Antibody recognition of the immunity protein Imm1

A phenylalanine set between an aspartate and a glutamate marks one loop of Imm1, an immunity protein from Bacillota. This loop and the neighbouring helices, which mix acidic and hydrophobic side chains, formed the site considered here. The sequence used may represent only one domain of the protein.

Target sequence: MQSRLEQDVIFTAESFTNNFADKGKLDFSIESLCCVDDILDELCDFELDEDNLDSVSSMAGCYIFEVARRNYGGKYYWITERKQPVLVTGEPNFSISILAFDKVKGRILNGQEDNIPYYFEGYIQAVQKGKETGYCATIV

Starting antibody Fv: VH: EVQLQQSGAELVRPGASVKLSCTASGFDFTSYAYHWVKQRPEQGLEWIGRIRPYKGNTEYDPSFQGKATITADTSSNTAYLELSSLTSEDTAVYYCTRYERKDGSLFNYWGQGTSVTVSS VL: DIQMTQSPASLSASVGETVTITCRASGNFLSLFAWYQQKQGKSPQLLVYNAKKLADGVPSRFSGSGSGTQYSLKINSLQPEDFGSYYCQHINLSFPITFGGGTKLEVK

This is the structural model for those sequences.
Amino acid sequence: MQSRLEQDVIFTAESFTNNFADKGKLDFSIESLCCVDDILDELCDFELDEDNLDSVSSMAGCYIFEVARRNYGGKYYWITERKQPVLVTGEPNFSISILAFDKVKGRILNGQEDNIPYYFEGYIQAVQKGKETGYCATIV
Amino acid sequence: EVQLQQSGAELVRPGASVKLSCTASGFDFTSYAYHWVKQRPEQGLEWIGRIRPYKGNTEYDPSFQGKATITADTSSNTAYLELSSLTSEDTAVYYCTRYERKDGSLFNYWGQGTSVTVSS
Amino acid sequence: DIQMTQSPASLSASVGETVTITCRASGNFLSLFAWYQQKQGKSPQLLVYNAKKLADGVPSRFSGSGSGTQYSLKINSLQPEDFGSYYCQHINLSFPITFGGGTKLEVK
Repeated sequence: MQSRLEQDVIFTAESFTNNFADKGKLDFSIESLCCVDDILDELCDFELDEDNLDSVSSMAGCYIFEVARRNYGGKYYWITERKQPVLVTGEPNFSISILAFDKVKGRILNGQEDNIPYYFEGYIQAVQKGKETGYCATIV
Repeated sequence: EVQLQQSGAELVRPGASVKLSCTASGFDFTSYAYHWVKQRPEQGLEWIGRIRPYKGNTEYDPSFQGKATITADTSSNTAYLELSSLTSEDTAVYYCTRYERKDGSLFNYWGQGTSVTVSS
Repeated sequence: DIQMTQSPASLSASVGETVTITCRASGNFLSLFAWYQQKQGKSPQLLVYNAKKLADGVPSRFSGSGSGTQYSLKINSLQPEDFGSYYCQHINLSFPITFGGGTKLEVK
């Protein structure tokens, strides 16, 4: 049985794919993160107000979360002080956490240095280390 | 002073090609995307496509696929629009435009436009 | 593709009147709307961006509003220099980028 938070993340991620179907294949594969990064790179060229930035961060963030969850599993928790979900992969044996809303916001504000594929590779490596050693981290 | 200076008016025959230029000055050419917009006489604005010189990628309206080719030359700070297989439907004013990243403005700087007339 | 429906296509008004021009988008992800003014023989000029922010140098008699799929440009107390054509644009980064069909504002 899916939690309400999980259902909301999935719905929002699917809404993202519908809105950007013309930008490329958004099939929740790891490869599709290049397409997400291209979409976010276009947004770097605009000054987004706070409401628009929050909207993009939640929609693209939910997509990234679902790429992670569908490939590596995990459970969503709500972080009240950050007003976003966190995905925690590996419980109970290890715990690798990602904060995809914050990462999308950083990508838009800071540019290519914070590209999504690079961030996600860090998550993949941390999950592998968790499986091998019990390593725990929040990937920022 | 930020400027986008476009090439002069063109009178061309049907079936020919034309290459229009848009030269940027007063800012870093590679920091922005350049868009081309068509306006036929007494009609509205039609987006043709854009180029991002810093990435070298382009996007086009599907109706201009095969008609328009957008390129850029970073050594001359110039964006180009090439129109092929010209017909009377290509008679229009063609604008180049750039958006302002820091001011949040969209298409804030426009070239003066280039008139293209296709006649036999 | 995002379809833009701008209305009215033409409008006659007198100096001092207040007019409203509307645009409807067929879909919406962001409230990135812009409004442009084009005087005859001139390049378009930005009036409003992000739906409601005035570009530098634009008089306060212009205002933009709207969200979702419905947007408006309001011109309070028209001045002689306000006559010309007006275009909306929705930026969704789902190419192609599209303009509204335009509104020609003419003196009555």

All structures and all gains or losses in binding were computed, and none was checked by experiment. Residues are numbered sequentially along each chain, with antibody positions marked VH or VL. Each round applied its replacements to the best design so far, called the working design, and was judged against it. The starting Fv could not be placed on Imm1 with confidence.

Round 1. The replacements VL L93F and VL F95E were predicted to weaken binding. Both lay in CDR-L3, where one enlarged a hydrophobic side chain and the other exchanged an aromatic ring for a negative charge. The antibody's position was uncertain before and after, so no contact could explain the decline. The starting Fv remained the working design.

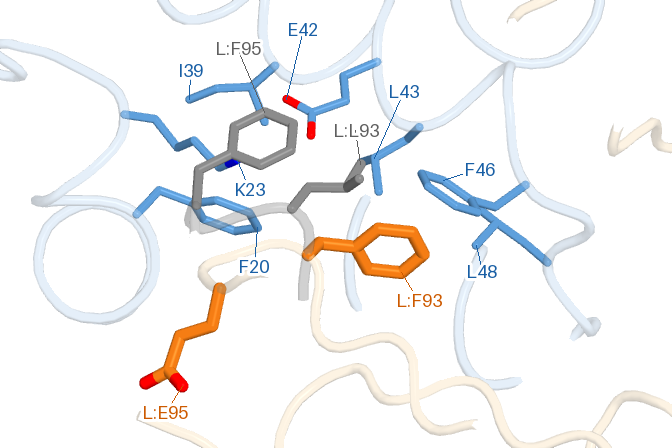
VL L93F and F95E near target F20, K23, L43 and F46, with old side chains in gray, new ones in orange and target residues in blue. Dashes in these pictures mark polar contacts in a single prediction; only those that persist from model to model count as bonds in the text.

Round 2. Combining VH K55Y, VL S31N and VL F95R was predicted to weaken binding. The set removed a positive charge from CDR-H2, placed an amide in CDR-L1 and added a positive charge to CDR-L3. Again no dependable arrangement emerged from which to read a cause, and the set was dropped.

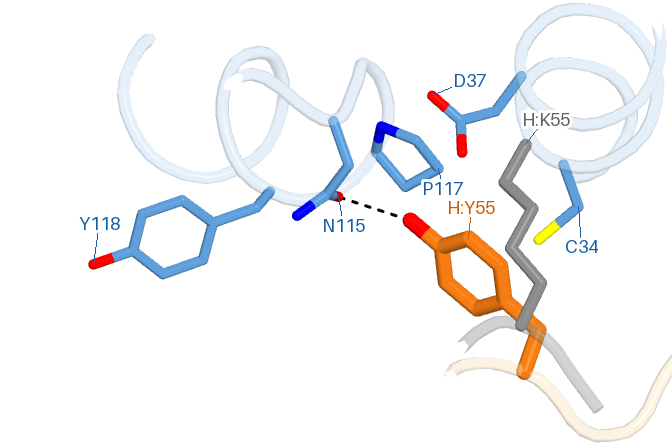
VH K55Y with target C34, D37 and Y118, the old binder being superimposed on the new pose.

Round 3. VL F29D, VL S31G and VL L93M together gave a predicted weakening of binding. CDR-L1 exchanged a ring for a carboxylate and lost a hydroxyl, while CDR-L3 received a more flexible hydrophobic side chain. With the complex still poorly defined, the result had no structural explanation, and the starting Fv was retained.

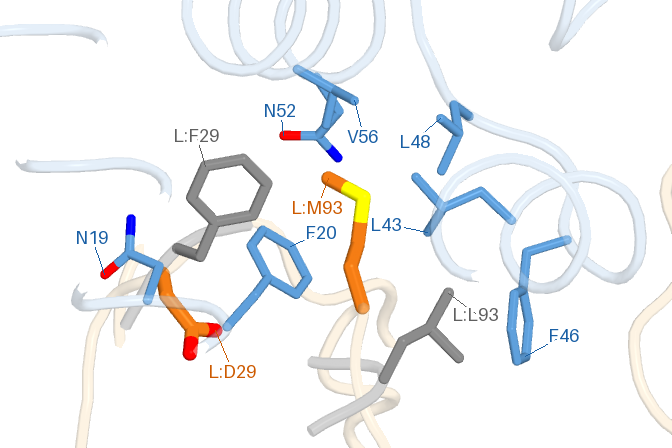
VL L93M and F29D beside target N19, F20, L43 and L48.

Round 4. The CDR-L3 pair VL S94N and VL F95S was predicted to strengthen binding greatly. For the first time the antibody took up a well-defined position. VL N94 rested against target F20, as a flat amide can against an aromatic ring, whereas VL S95 made no lasting contact with Imm1. Removing the bulky phenylalanine may have let the loop settle, although the contributions of the two replacements could not be separated. This became the working design.

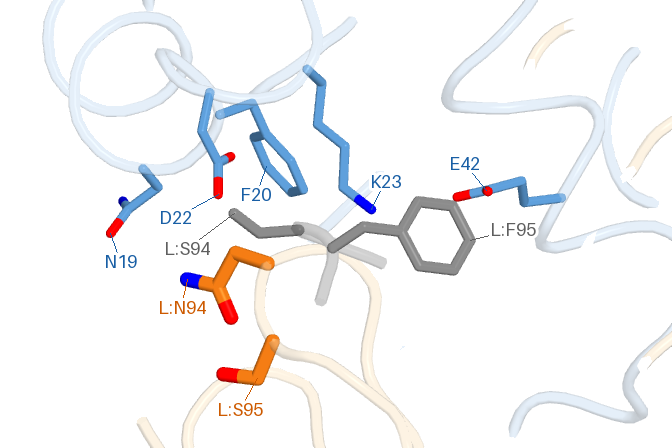
VL S94N and F95S with target N19, F20 and K23.

Round 5. With VH R52Y and VH N57H in CDR-H2, binding was predicted to weaken sharply. VH R52 had lain against target D41 and formed salt bridges with D41 and D45, while VH N57 had no consistent partner. The variant could no longer be placed reliably. Since tyrosine cannot balance neighbouring carboxylates as arginine does, the lost charge was a plausible cause, though the histidine may have contributed. Neither replacement was kept.

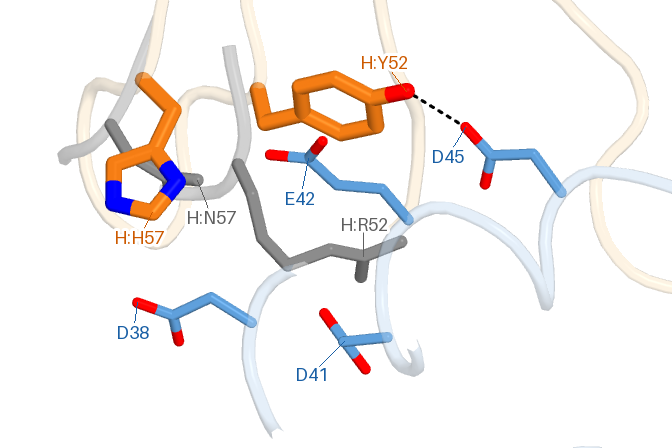
VH R52Y and N57H opposite target D38, D41, E42 and D45.

Round 6. VH Y54R, in CDR-H2, accompanied by VL N94Q was predicted to weaken binding substantially. VH Y54 had only grazed target Q112, and the arginine formed a salt bridge with target D41. The longer VL Q94 still met target F20, but VL L30 shifted from target M59 to N52. That shift suggested a disturbance on the VL side, yet the contacts did not readily explain so large a loss. The round 4 design stood.

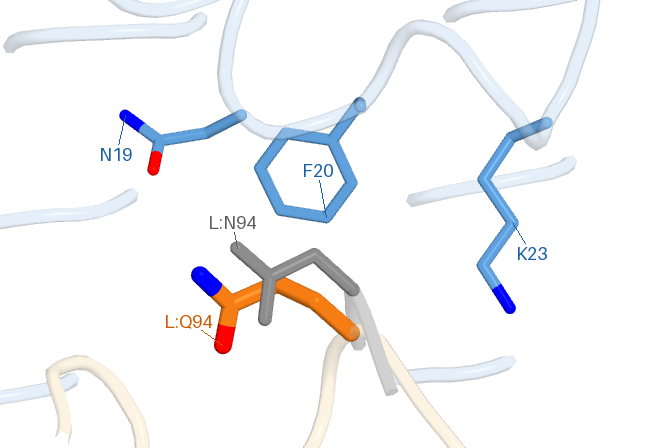
VL N94Q next to target N19, F20 and K23.

Round 7. Two tyrosines became tryptophans in VH Y99W and VL Y49W, a combination predicted to weaken binding. The new rings kept the old partners, target F46 for VH position 99 in CDR-H3 and target E47 for VL position 49 in the framework. However, VL L32 lost contact with target L48. The larger indoles may have held the target loop slightly away from VL, and the tyrosines were retained.

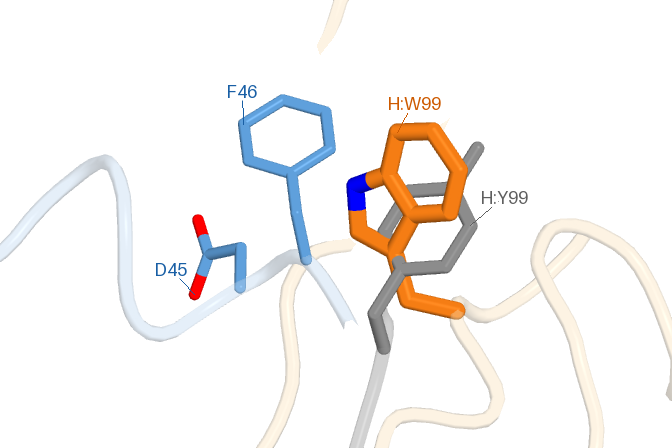
VH Y99W alongside target D45 and F46.

Round 8. For VH Y99M with VL F29T, the prediction was much weaker binding. VH Y99 had leaned on target F46, and VL F29 in CDR-L1 on target N19 and M59. Without these rings the antibody's placement became uncertain. A flexible methionine and a small, polar threonine presumably replaced the broad aromatic surfaces poorly, but either could have been responsible. The pair was discarded.

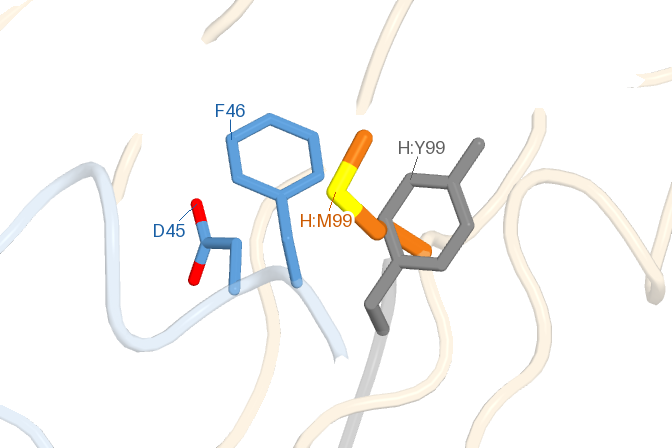
VH Y99M in the vicinity of target D45 and F46.

Round 9. VL F29I and VL S31F, both in CDR-L1, were predicted to weaken binding severely. VL F29 had contacted target N19 and M59, and the backbone of VL S31 had hydrogen-bonded to target N52. No trustworthy complex was obtained afterwards. Isoleucine may have been a poor substitute for the ring at position 29, or phenylalanine too bulky where the backbone approached Imm1. The working design was unchanged.

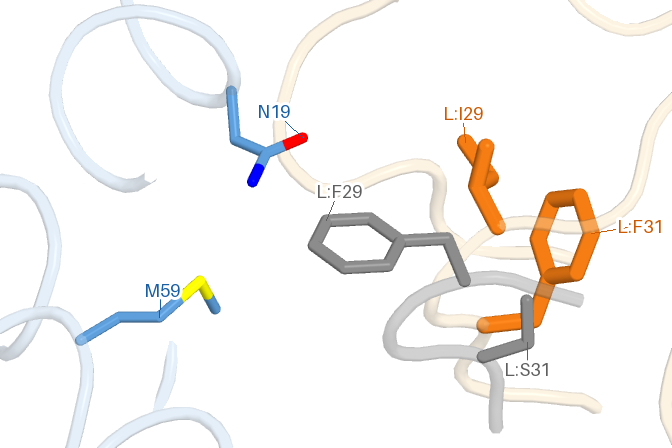
VL S31F and F29I with target N19 and M59.

Round 10. VH Y54R returned, this time with VL N92P in CDR-L3, and the pair was predicted to strengthen binding greatly. Where the tyrosine had merely brushed target Q112, VH R54 lay against it and formed a salt bridge with target D41. VH R52 gained a salt bridge with target E42, and VH R101 gained hydrogen bonds to the target backbone at D45 and L109, although VL F29 left target M59. Neither asparagine nor proline at VL position 92 touched Imm1 consistently, so proline may have acted by stiffening the loop. Because round 6 shared the arginine and the same parent, the contrast lay in the VL replacements: N94Q had been costly, N92P helpful, or both. The new pair entered the working design.

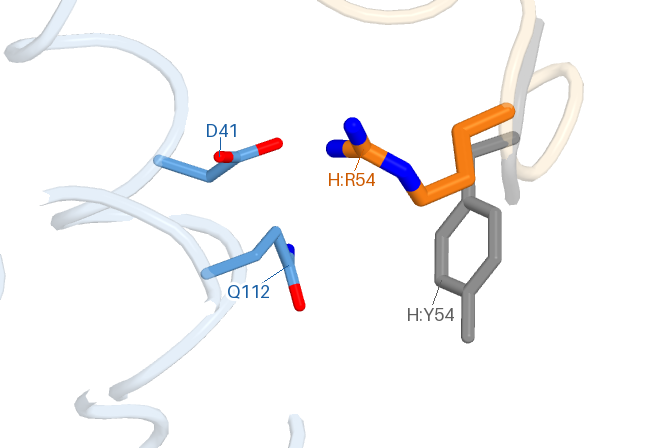
VH Y54R with target D41 and Q112.

Round 11. A predicted strengthening of binding followed VH A33S, VH N57R and VH L106Q. In CDR-H1, VH S33 kept the alanine's backbone hydrogen bond to target D45. VH N57 had scarcely reached target E42, but the arginine formed salt bridges with D38 and E42 and hydrogen-bonded to the backbone of target K23. In CDR-H3, VH Q106 preserved the leucine's contact with target F46 and added hydrogen bonds to the backbone of D45 and E47. VL F29 regained target M59 and VL L93 reached target L48, while VH R50 and R52 gave up their salt bridges with E42 and VH R101 its bond to L109. The longer reach of arginine and the polar tip of glutamine probably outweighed these losses. All three replacements were carried forward.

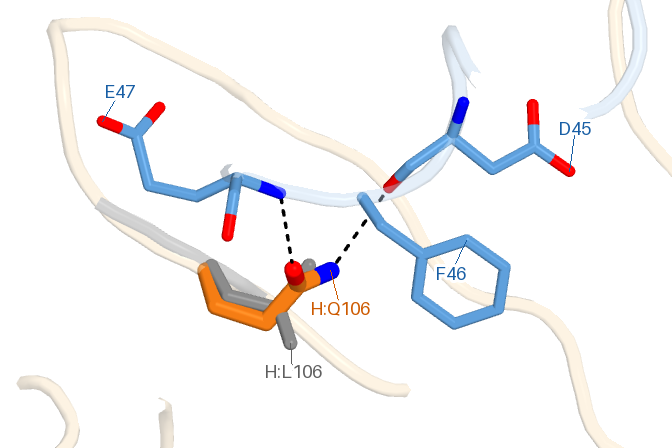
VH L106Q beside target D45, F46 and E47.

Round 12. The set VH Y99F, VH R101I and VL S31I was predicted to weaken binding markedly. VH F99 still touched target F46 but, lacking the hydroxyl, no longer met D45. VH I101 retained contact with F46 and bonded through its main chain to D45 and E47, yet lost the arginine's hydrogen bonds to the target backbone at C44, F46 and I108. VL I31 kept the backbone bond to target N52, while VH Q106 lost its hold on the target loop. New interactions, including a salt bridge from VL K53 to target E47, apparently could not make up for the dismantled CDR-H3 network. The round 11 design was retained.

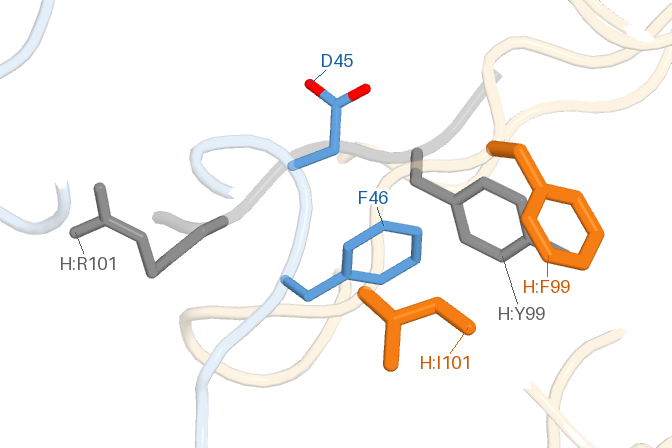
VH R101I and Y99F with target D45 and F46, the old binder being overlaid on the new pose.

Round 13. Binding was predicted to weaken greatly with VH R52A and VH Y99F. VH R52 had touched target D41 and E42, hydrogen-bonded to the D41 backbone and formed salt bridges with D41 and D45. Alanine did none of this. VH F99 again lost D45, and VH R101 lost bonds to the backbone of D45 and F46. VH K55 formed a new salt bridge with target D37, but VH E59 came close to the like-charged target E42. As in round 5, an acidic patch deprived of its arginine was a likely cause, and the pair was not adopted.

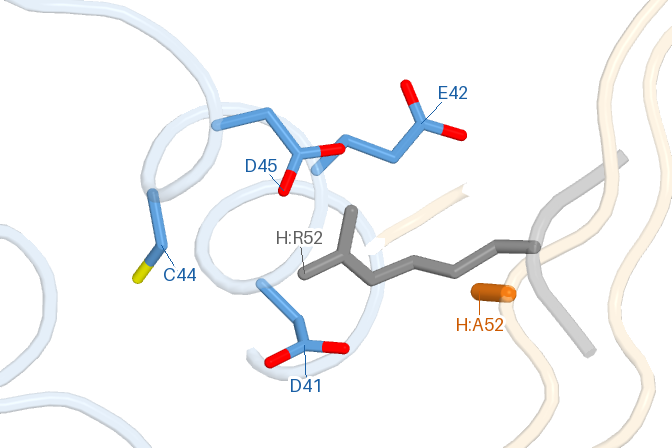
VH R52A facing target D41, E42, C44 and D45.

Round 14. VH S31G in CDR-H1 and VL L30Y in CDR-L1 were predicted to leave binding essentially unchanged. Serine and glycine alike only skimmed target D45. VL L30 had contacted target N19, F20 and M59, whereas the tyrosine lay against S55 and M59. VL L32 gained target N52 and VH R50 a salt bridge with target E42, while VL F29 lost M59 and VL L93 lost L48. The exchanges seemed to cancel, and the working design stayed as it was.

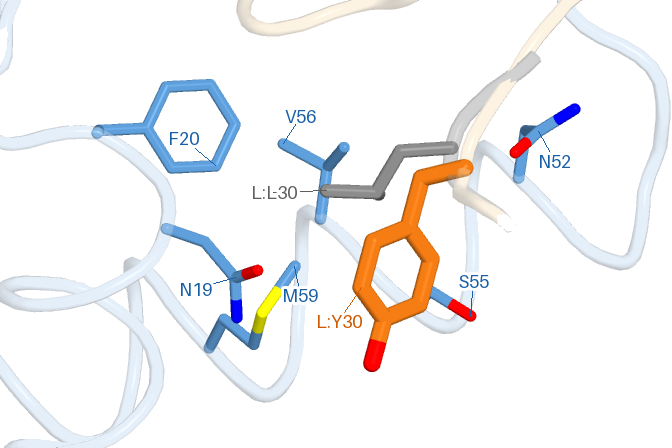
VL L30Y among target N19, F20, S55 and M59.

Round 15. VH R52K, VL S31G and VL L93F were together predicted to weaken binding strongly. VH K52 kept the salt bridges with target D41 and D45, but lost the close fit against D41 and E42 and the hydrogen bond to the D41 backbone. Neighbouring VH R54, K55 and R57 also lost contacts. VL G31 preserved the backbone bond to target N52, and VL F93 added target F20 and V56 to the leucine's partners L43, L48 and N52. Charge alone may have been insufficient without arginine's flat guanidinium group, or the larger ring may have displaced the antibody. The set was not kept.

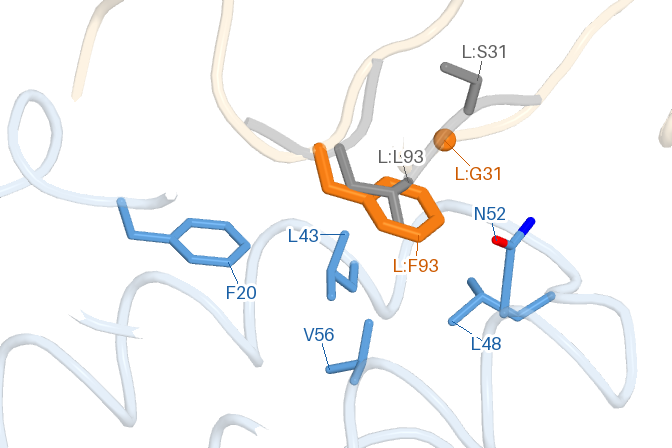
VL L93F and S31G with target F20, L43, L48, N52 and V56.

The best design overall was that of round 11, which carried VH A33S, Y54R, N57R and L106Q together with VL N92P, S94N and F95S. Its interface was modelled with confidence, and it was predicted to bind far more strongly than the starting Fv.

Final antibody Fv: VH: EVQLQQSGAELVRPGASVKLSCTASGFDFTSYSYHWVKQRPEQGLEWIGRIRPRKGRTEYDPSFQGKATITADTSSNTAYLELSSLTSEDTAVYYCTRYERKDGSQFNYWGQGTSVTVSS VL: DIQMTQSPASLSASVGETVTITCRASGNFLSLFAWYQQKQGKSPQLLVYNAKKLADGVPSRFSGSGSGTQYSLKINSLQPEDFGSYYCQHIPLNSPITFGGGTKLEVK

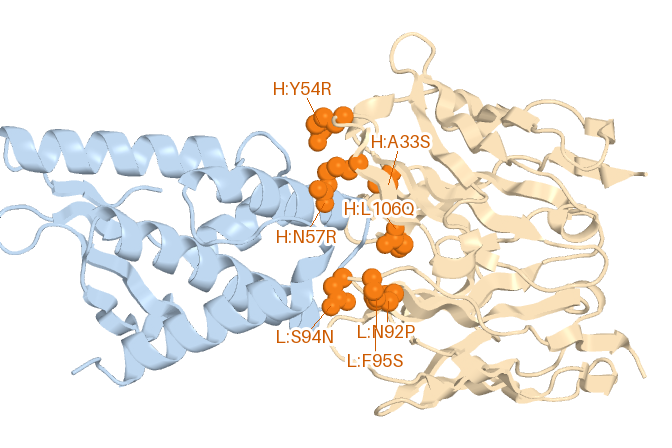
The whole final complex, with Imm1 in pale blue, the antibody in pale orange and side chains that differ from the start as orange spheres.

The predictions favored a binder that met three neighbouring surfaces of Imm1. The acidic helix bearing target D38, D41, E42 and D45 called for long, positively charged side chains: arginine at VH 52, 54 and 57, supported by lysine at VH 55. The loop around target F46 called for both nonpolar contact and hydrogen bonds to its backbone, supplied by tyrosine at VH 99, arginine at VH 101 and glutamine at VH 106. The more hydrophobic surface of target F20, L43, L48 and M59 suited phenylalanine at VL 29 and leucines at VL 30, 32 and 93, although tyrosine was tolerated at VL 30. Beside these, the favored CDR-L3 had asparagine at VL 94 against target F20, with proline at VL 92 and serine at VL 95 making no steady contact.

The predictions disfavored every variant that replaced VH R52, even with lysine, or altered VH Y99, VH R101 or VL F29. Glutamine at VL 94 and phenylalanine at VL 93 also appeared only in designs predicted to bind more weakly. Since replacements were always made in combination, these preferences remained inferences about individual positions. Overall, the models favored arginines facing the acids and hydrogen-bond donors along the target loop over added hydrophobic bulk.